User: What is the target?

Reply: It is a ClpX-type ZB domain-containing protein from Chloroflexota, possibly just one domain of it.

User: Here are the sequences. Where does the binder sit?

Target: MTNKKRLRGIFLCSFCNKNRDQVQRLIAGPNVFICDECIGLFSHRSSEELEAVNARARRKAPRSIYQCSFCGKKESQVPRFFVGPGEVHICGECIALCCEIIDEESYFPPSQ

Starting minibinder, 79 residues: SRLEVPPVPREVTVEDDGKKYKMILYMKLYRKNGRMLFVLEGEEYFDENGNKIEEVPESVLKKFKEELKFFDELFKENQ

Folding the sequences together gives this model.
Amino acid sequence: MTNKKRLRGIFLCSFCNKNRDQVQRLIAGPNVFICDECIGLFSHRSSEELEAVNARARRKAPRSIYQCSFCGKKESQVPRFFVGPGEVHICGECIALCCEIIDEESYFPPSQ
Amino acid sequence: SRLEVPPVPREVTVEDDGKKYKMILYMKLYRKNGRMLFVLEGEEYFDENGNKIEEVPESVLKKFKEELKFFDELFKENQ
């Protein structure tokens, strides 16, 4: 069954596992992808909500050092940090850049 | 301010069951404040005879997926 269905592609969001054709944008970092839907969810989290979510994630899979999967900065080096599934994480500065990319690509581009 | 580089297609070739397949990957580079990201624009697949194909065998897709480890090299090349 799975081998016979339509092409699903090989580019999957590392945070939600949706295929590139299931989302509007897929942004690549080193060995990691994030889609517009996950970017939107992360960008709307309050500081209190983020602290609670991260605390739960750390209790489930404790690590000595958390690093952004996109830019390599440690959690201690950035004001906001989003702990993702498994080994993937993203910092607030990379989320902000992703938001800029999405807004620029989809909003009235400067042209004739 | 960011520096945007025009997209350059990346060709990847794999071999499966003695036949060669090609993928052309289209991406845009965005670079700002020491950060670099690629937006995936799309991909096309071709069989051994150069015909565009919509139904790629899963064994071939798995081999293309292994070739995506080249993203580390792509980021290094654009440092």

Reply: Its third strand pairs with the target backbone at Leu26 and Ala28. On one side it covers target Ile10, Phe11 and Phe33, and on the other a helical surface running from Glu93 to Glu105. All structures and effects of binder mutations here are computed, not measured. Each variant is compared with the best design so far, the reference.

User: Would E54Q+L68F be a gain or a loss for binding? Binder Glu54, in a loop, has no lasting contact, while Leu68, in the helix, rests on target Ile10 and Phe11.

Reply: A predicted gain, and this becomes the reference. Phe68 keeps both partners and Gln54 stays clear of the target. An aromatic ring plausibly suits this greasy patch, but either mutation could be responsible.

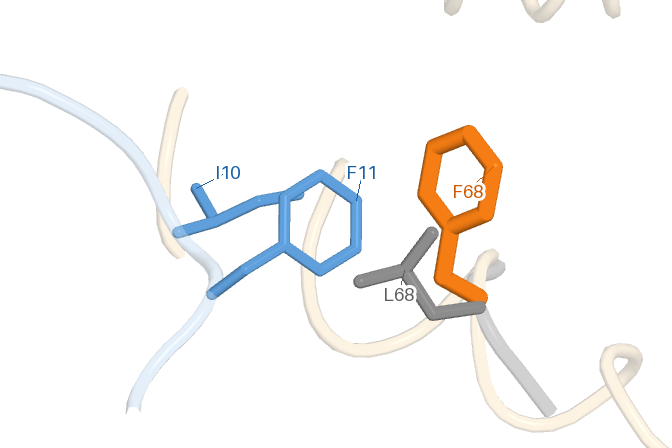
L68F beside target Ile10 and Phe11, with the old side chain gray, the new one orange and target residues blue. Dashes in these pictures mark polar contacts in a single prediction; the text follows the consensus of the predictions, so the two can differ.

User: Predict the effect of F68Y+F75M on complex formation. Phe68 meets that same patch, and Phe75, further along the helix, covers target Gly29 and Pro30.

Reply: It is predicted to be disfavoured. Tyr68 trades target Ile10 for Phe33, and Met75 makes no lasting contact. Either loss of packing could matter.

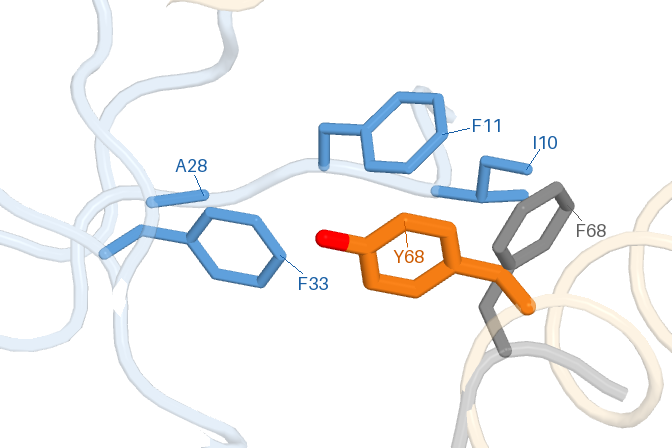
F68Y with target Ile10, Phe11, Ala28 and Phe33.

User: What's the binding outcome of F38R+F64V? Phe38, in the third strand, forms a backbone hydrogen bond with target Ala28, and helical Phe64 grazes target Ile10.

Reply: A large predicted reduction. The bond survives and Val64 rests on target Ile10, but the binder shifts position. The two rings may support its shape.

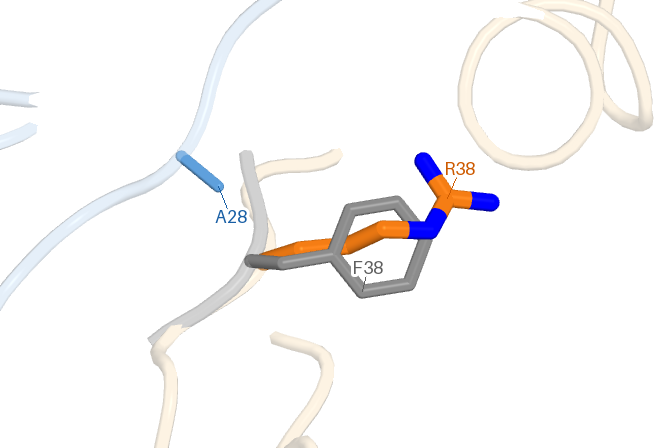
F38R with target Ala28.

User: Is L25G a gain or a loss? Leu25, in the second strand, lies against target Phe11.

Reply: A predicted loss. Gly25 hardly reaches the ring, and binder Glu43 loses its salt bridge to target Arg20. Removing the side chain probably leaves a hydrophobic gap and loosens the strand.

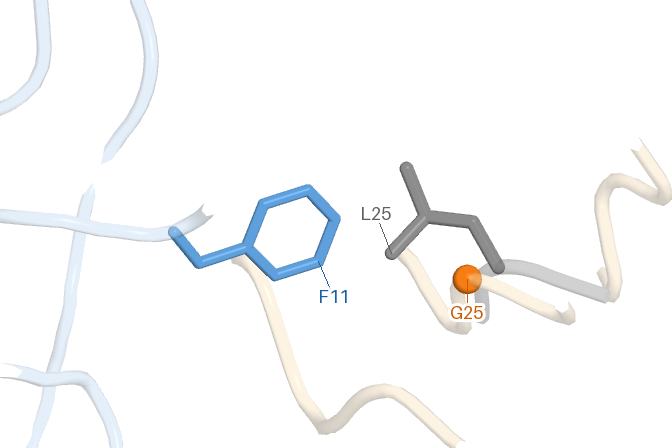
L25G with target Phe11.

User: How does S1N+P6K+F68L affect complex formation? Ser1 at the terminus and Pro6 in the first strand have no lasting contacts, and Phe68 meets target Ile10 and Phe11.

Reply: It is predicted to be favoured, making this the reference. Leu68 keeps both partners, and Asn1 and Lys6 gain none, but binder Leu3 now lies against target Glu100 and Glu104. The N-terminal segment may settle better, though no single mutation can take the credit.

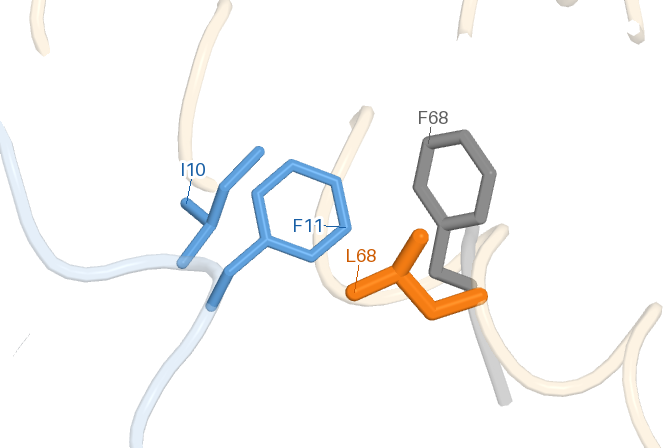
F68L with target Ile10 and Phe11.

User: What's the outcome of Q54E, at that loop position with no stable contact?

Reply: No meaningful shift is predicted, so Gln54 stays. Glu54 only brushes target Leu7, suggesting that this charge matters little.

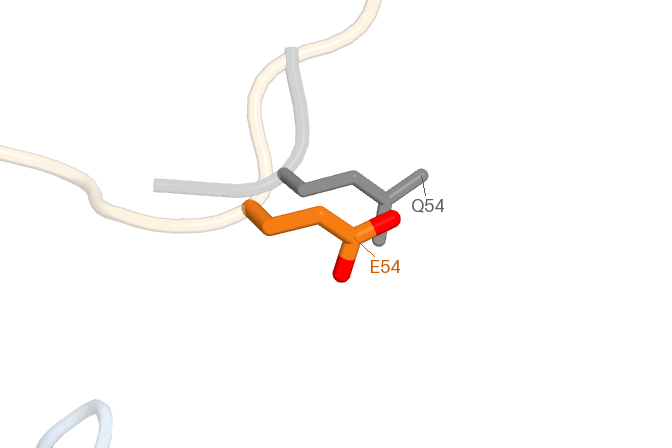
Q54E, with no target residue close enough to draw.

User: Would I24T be a gain or a loss? Ile24, in the second strand, doesn't engage the target.

Reply: Neither, by the prediction. Thr24 doesn't engage it either, and its branched side chain likely suits the strand too.

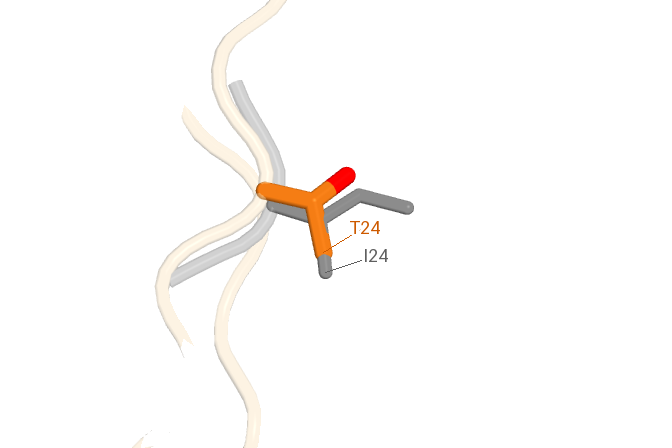
I24T, with no target residue near enough to show.

User: Predict complex formation for M23V+L37F. Met23, in the second strand, covers target Ile10 and Phe11. Leu37, in the third, nestles among target Ile27, Phe70, Leu97 and Ile101.

Reply: It is predicted to be disfavoured. Phe37 adds target Cys94 and Cys98, but Val23 swaps its partners for target Leu7, and binder Leu40 loses its backbone bond to target Leu26. The larger ring may pry the strands apart, or valine may be too short.

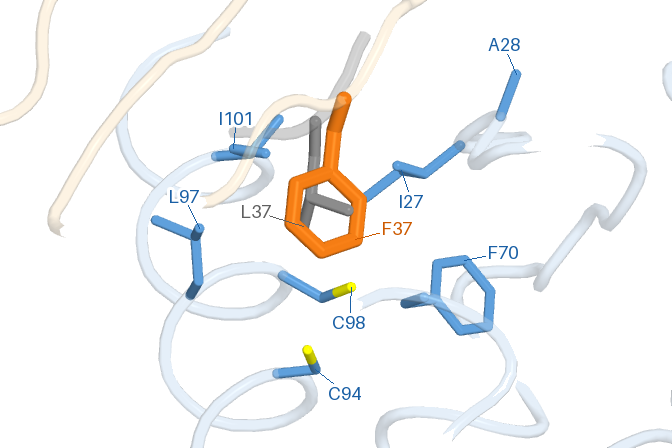
L37F among target Ile27, Phe70, Cys94, Leu97, Cys98 and Ile101.

User: What's the outcome of E58Q+L68M? In the helix, Glu58 touches target Leu7, and Leu68 touches target Ile10 and Phe11.

Reply: No meaningful predicted shift, so the reference stands. Gln58 adds contact with target Arg6 and a hydrogen bond to the Leu7 backbone. Met68 keeps both partners, apparently another acceptable hydrophobic side chain.

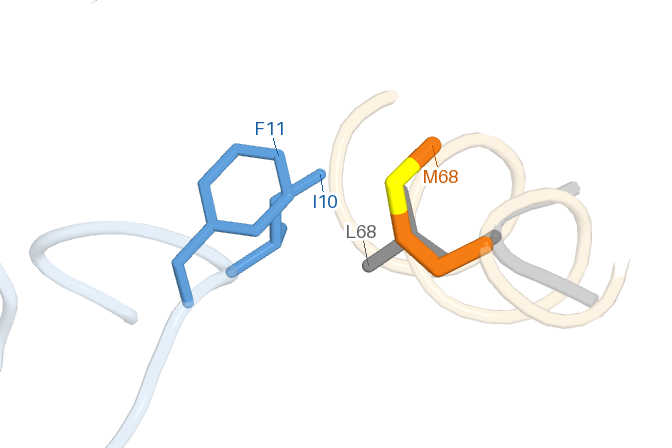
L68M with target Ile10 and Phe11.

User: Is L3I+L25V a gain or a loss? Leu3, in the N-terminal loop, lies along target Glu100 and Glu104, and Leu25 meets target Phe11.

Reply: Neither is predicted. Ile3 keeps only target Glu100, while Val25 still reaches Phe11. Similar aliphatic side chains seem sufficient.

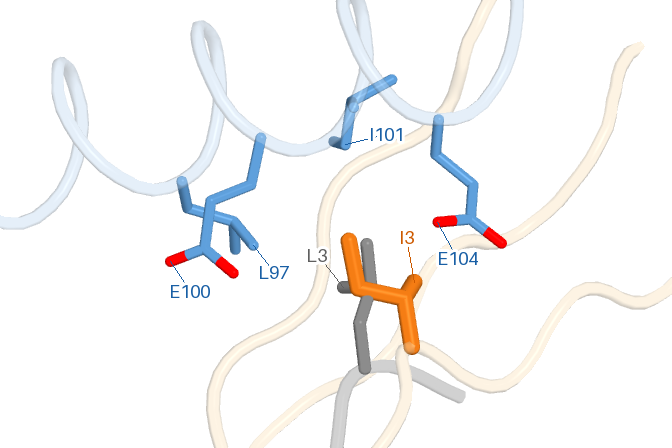
L3I near target Leu97, Glu100, Ile101 and Glu104.

User: Predict complex formation for F38D+E43Q. Phe38 pairs with target Ala28, and Glu43, on the same strand, touches target Phe11 and forms a salt bridge with Arg20.

Reply: It is predicted to be strongly disfavoured. Asp38 keeps the backbone bond and Gln43 still touches target Phe11, but the salt bridge goes, as does binder Phe71's contact with target Ala28. Both the lost charge pair and aspartate's poor fit to strands could contribute.

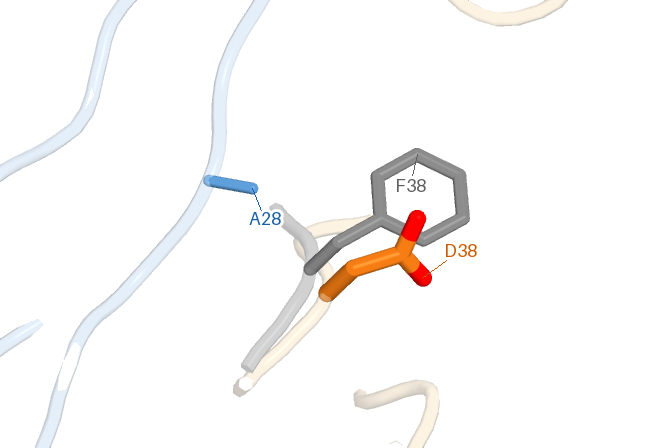
F38D with target Ala28.

User: What's the outcome of T13I? Thr13, in the first strand, has no lasting target contact.

Reply: No meaningful shift is predicted. Ile13 has none either, which likely explains it.

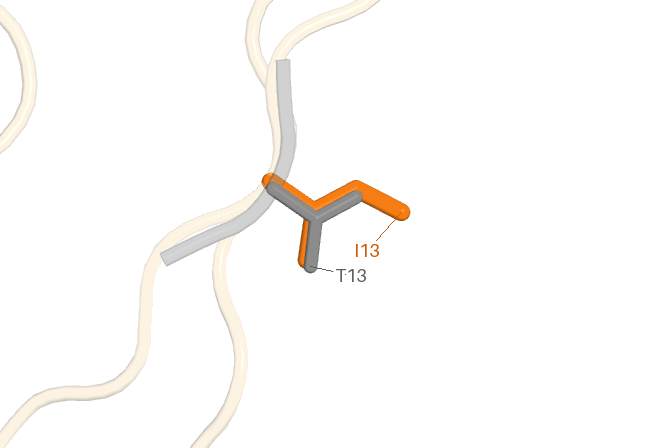
T13I, with no target residue within drawing range.

User: Would L3G+K65R be a gain or a loss? Leu3 meets target Glu100 and Glu104, and helical Lys65 leans on target Ile10.

Reply: A predicted loss. Arg65 keeps its partner and hydrogen bonds to the backbone of target Gly9, but Gly3 loses its contacts. A looser N-terminus is a plausible cause, though arginine may contribute.

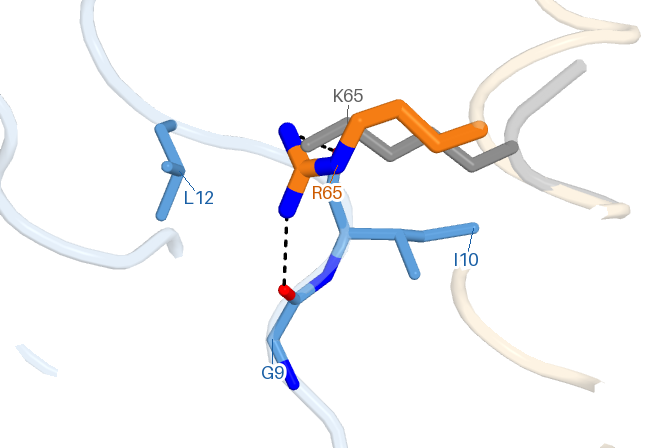
K65R near target Gly9, Ile10 and Leu12.

User: Predict complex formation for L25Y+Y30F+L68Q. Leu25 touches target Phe11, and Leu68 touches Ile10 and Phe11. Tyr30, in the second strand, lies on target Ile101 and Glu105 and hydrogen bonds to the latter.

Reply: It is predicted to be disfavoured. Tyr25 and Phe30 keep their packing, but the hydrogen bond disappears with the hydroxyl. Gln68 exchanges hydrophobic contact for a bond to the backbone of target Ile10. Either trade could be costly, as could extra bulk at binder position 25.

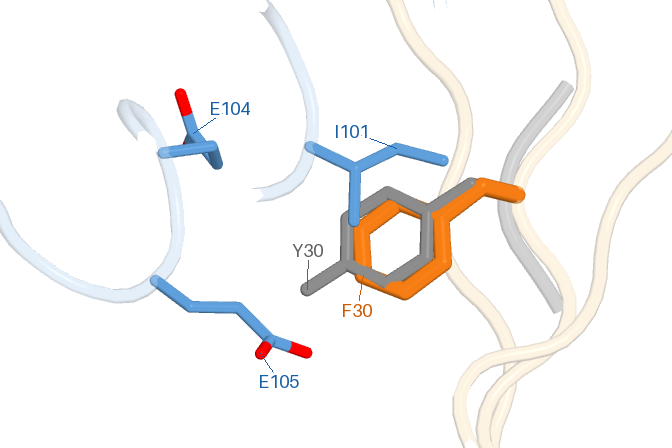
Y30F with target Ile101, Glu104 and Glu105.

User: What's the outcome of F38S+K65R? Phe38 pairs with target Ala28, and Lys65 rests on target Ile10.

Reply: A predicted reduction. Ser38 keeps the pairing and Arg65 again bonds to target Gly9, while binder Met23 loses target Phe11. Three different Phe38 replacements keep the backbone bond yet fare worse, hinting that the ring matters, although each comes with another mutation.

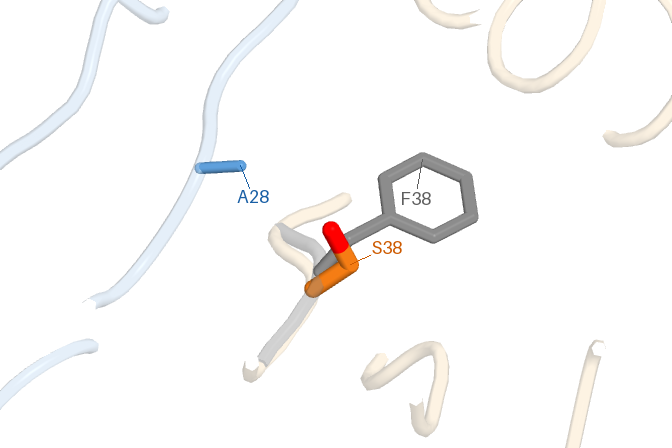
F38S with target Ala28.

User: Is R35Y+G42Y a gain or a loss? In the third strand, Arg35 touches target Cys71, Glu93, Cys94 and Leu97, with a salt bridge to Glu93 and the like-charged Lys73 nearby. Gly42 grazes target Arg20.

Reply: Neither, as modelled, so the reference stays. Tyr35 gives up the salt bridge but hydrogen bonds to target Lys73, and removing the repulsion may even out the exchange. Tyr42 still only grazes target Arg20.

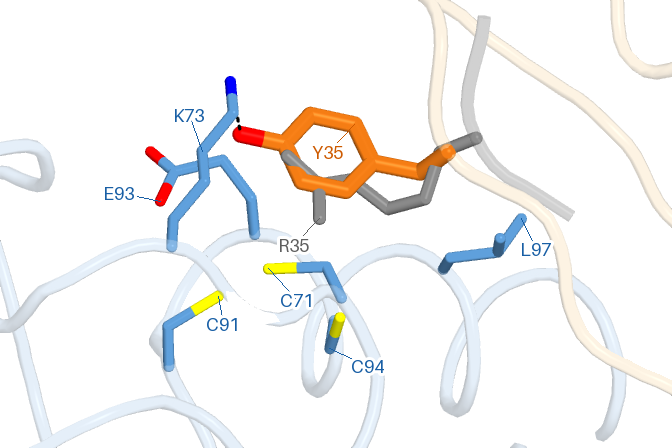
R35Y near target Cys71, Lys73, Glu93, Cys94 and Leu97.

User: Predict complex formation for P9E. Pro9, in the first strand, makes no stable target contact.

Reply: It is predicted to be favoured, and this becomes the reference. Glu9 makes none either, so contacts don't explain the result. Replacing proline restores a backbone NH, which may steady the strand.

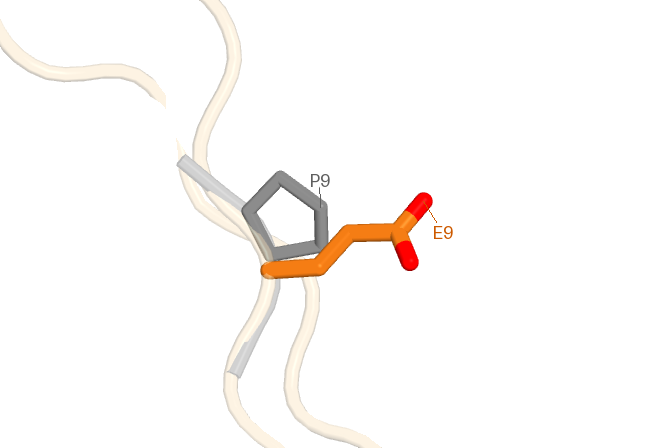
P9E, with no target residue close enough to appear.

User: What's the outcome of L25F+F71Y? Leu25 meets target Phe11, and helical Phe71 covers target Ala28 and Phe33.

Reply: A predicted reduction. Tyr71 keeps both partners, but Phe25 scarcely reaches target Phe11. Its ring may fit poorly, or the new hydroxyl may be unwelcome on a hydrophobic surface.

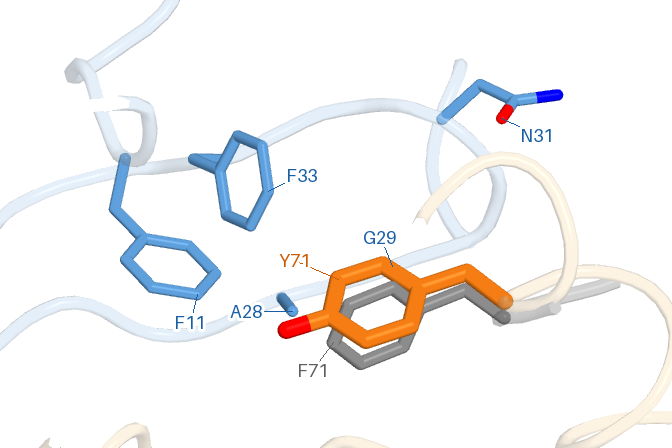
F71Y near target Phe11, Ala28, Asn31 and Phe33.

User: Would M36E+V56E+L61F be a gain or a loss? Met36, in the third strand, brushes target Leu97. Val56, in a loop, has no lasting contact, and helical Leu61 rests on target Ile10.

Reply: A predicted loss. Glu36 loses touch, Glu56 grazes target Lys5, and Phe61 adds target Gly9. These contacts offer little explanation, though swapping hydrophobic residues for charges may unsettle the binder's fold.

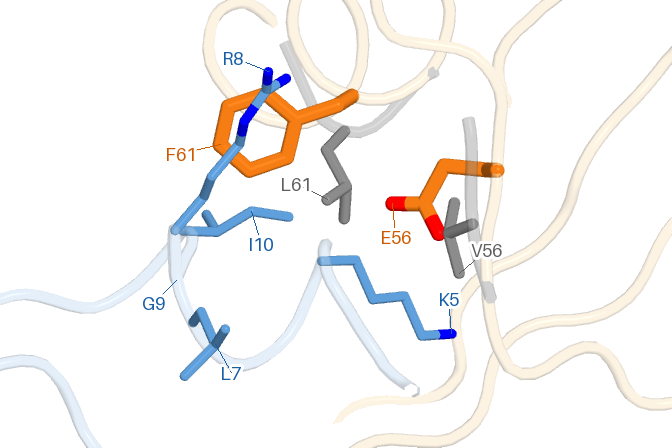
L61F and V56E near target Lys5, Leu7, Gly9 and Ile10.

User: Which design comes out best overall?

Reply: The one carrying S1N+P6K+P9E+E54Q, with Leu68 back in place. It has a confidently modelled interface and is predicted to bind far better than the start. None of the four new residues steadily touches the target, so their benefit is probably indirect.

Final sequence: NRLEVKPVEREVTVEDDGKKYKMILYMKLYRKNGRMLFVLEGEEYFDENGNKIQEVPESVLKKFKEELKFFDELFKENQ

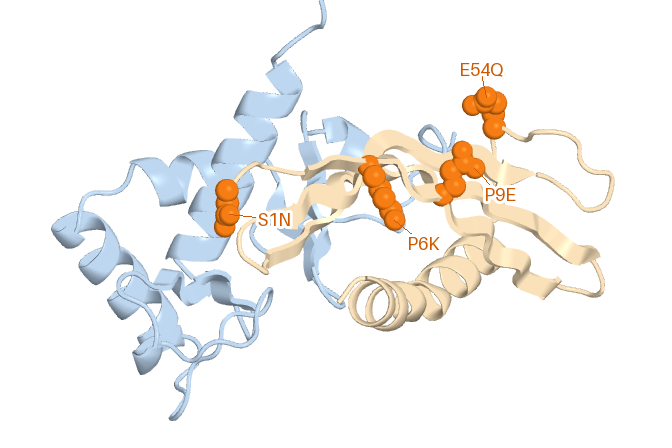
The final complex, with the target pale blue, the binder pale orange and side chains that differ from the start as orange spheres.

User: So what does this target want from a binder?

Reply: The predictions favour a strand that pairs with target Ala28 and Leu26 through binder Phe38 and Leu40, flanked by hydrophobic side chains. Around target Ile10 and Phe11, they favour Met23, leucine or valine at binder position 25, and leucine, methionine or phenylalanine at 68. Binder Phe71 and Phe75 cover target Ala28 to Pro30 and Phe33, while Leu37 fills the pocket by target Ile27, Phe70, Leu97 and Ile101.

At the rim, the favoured designs keep binder Glu43 opposite target Arg20, with Lys28, Tyr30, Lys32 and an aliphatic residue at position 3 along the acidic helix. Binder position 35 accepts arginine or tyrosine, and glutamate beats proline at 9.

The clearest thing to avoid is glycine at binder position 25. With less certainty, since the mutations come in combinations, the predictions also discourage replacing Phe38, aromatic rings at 25 or 37, polar groups at 68 and glycine at 3.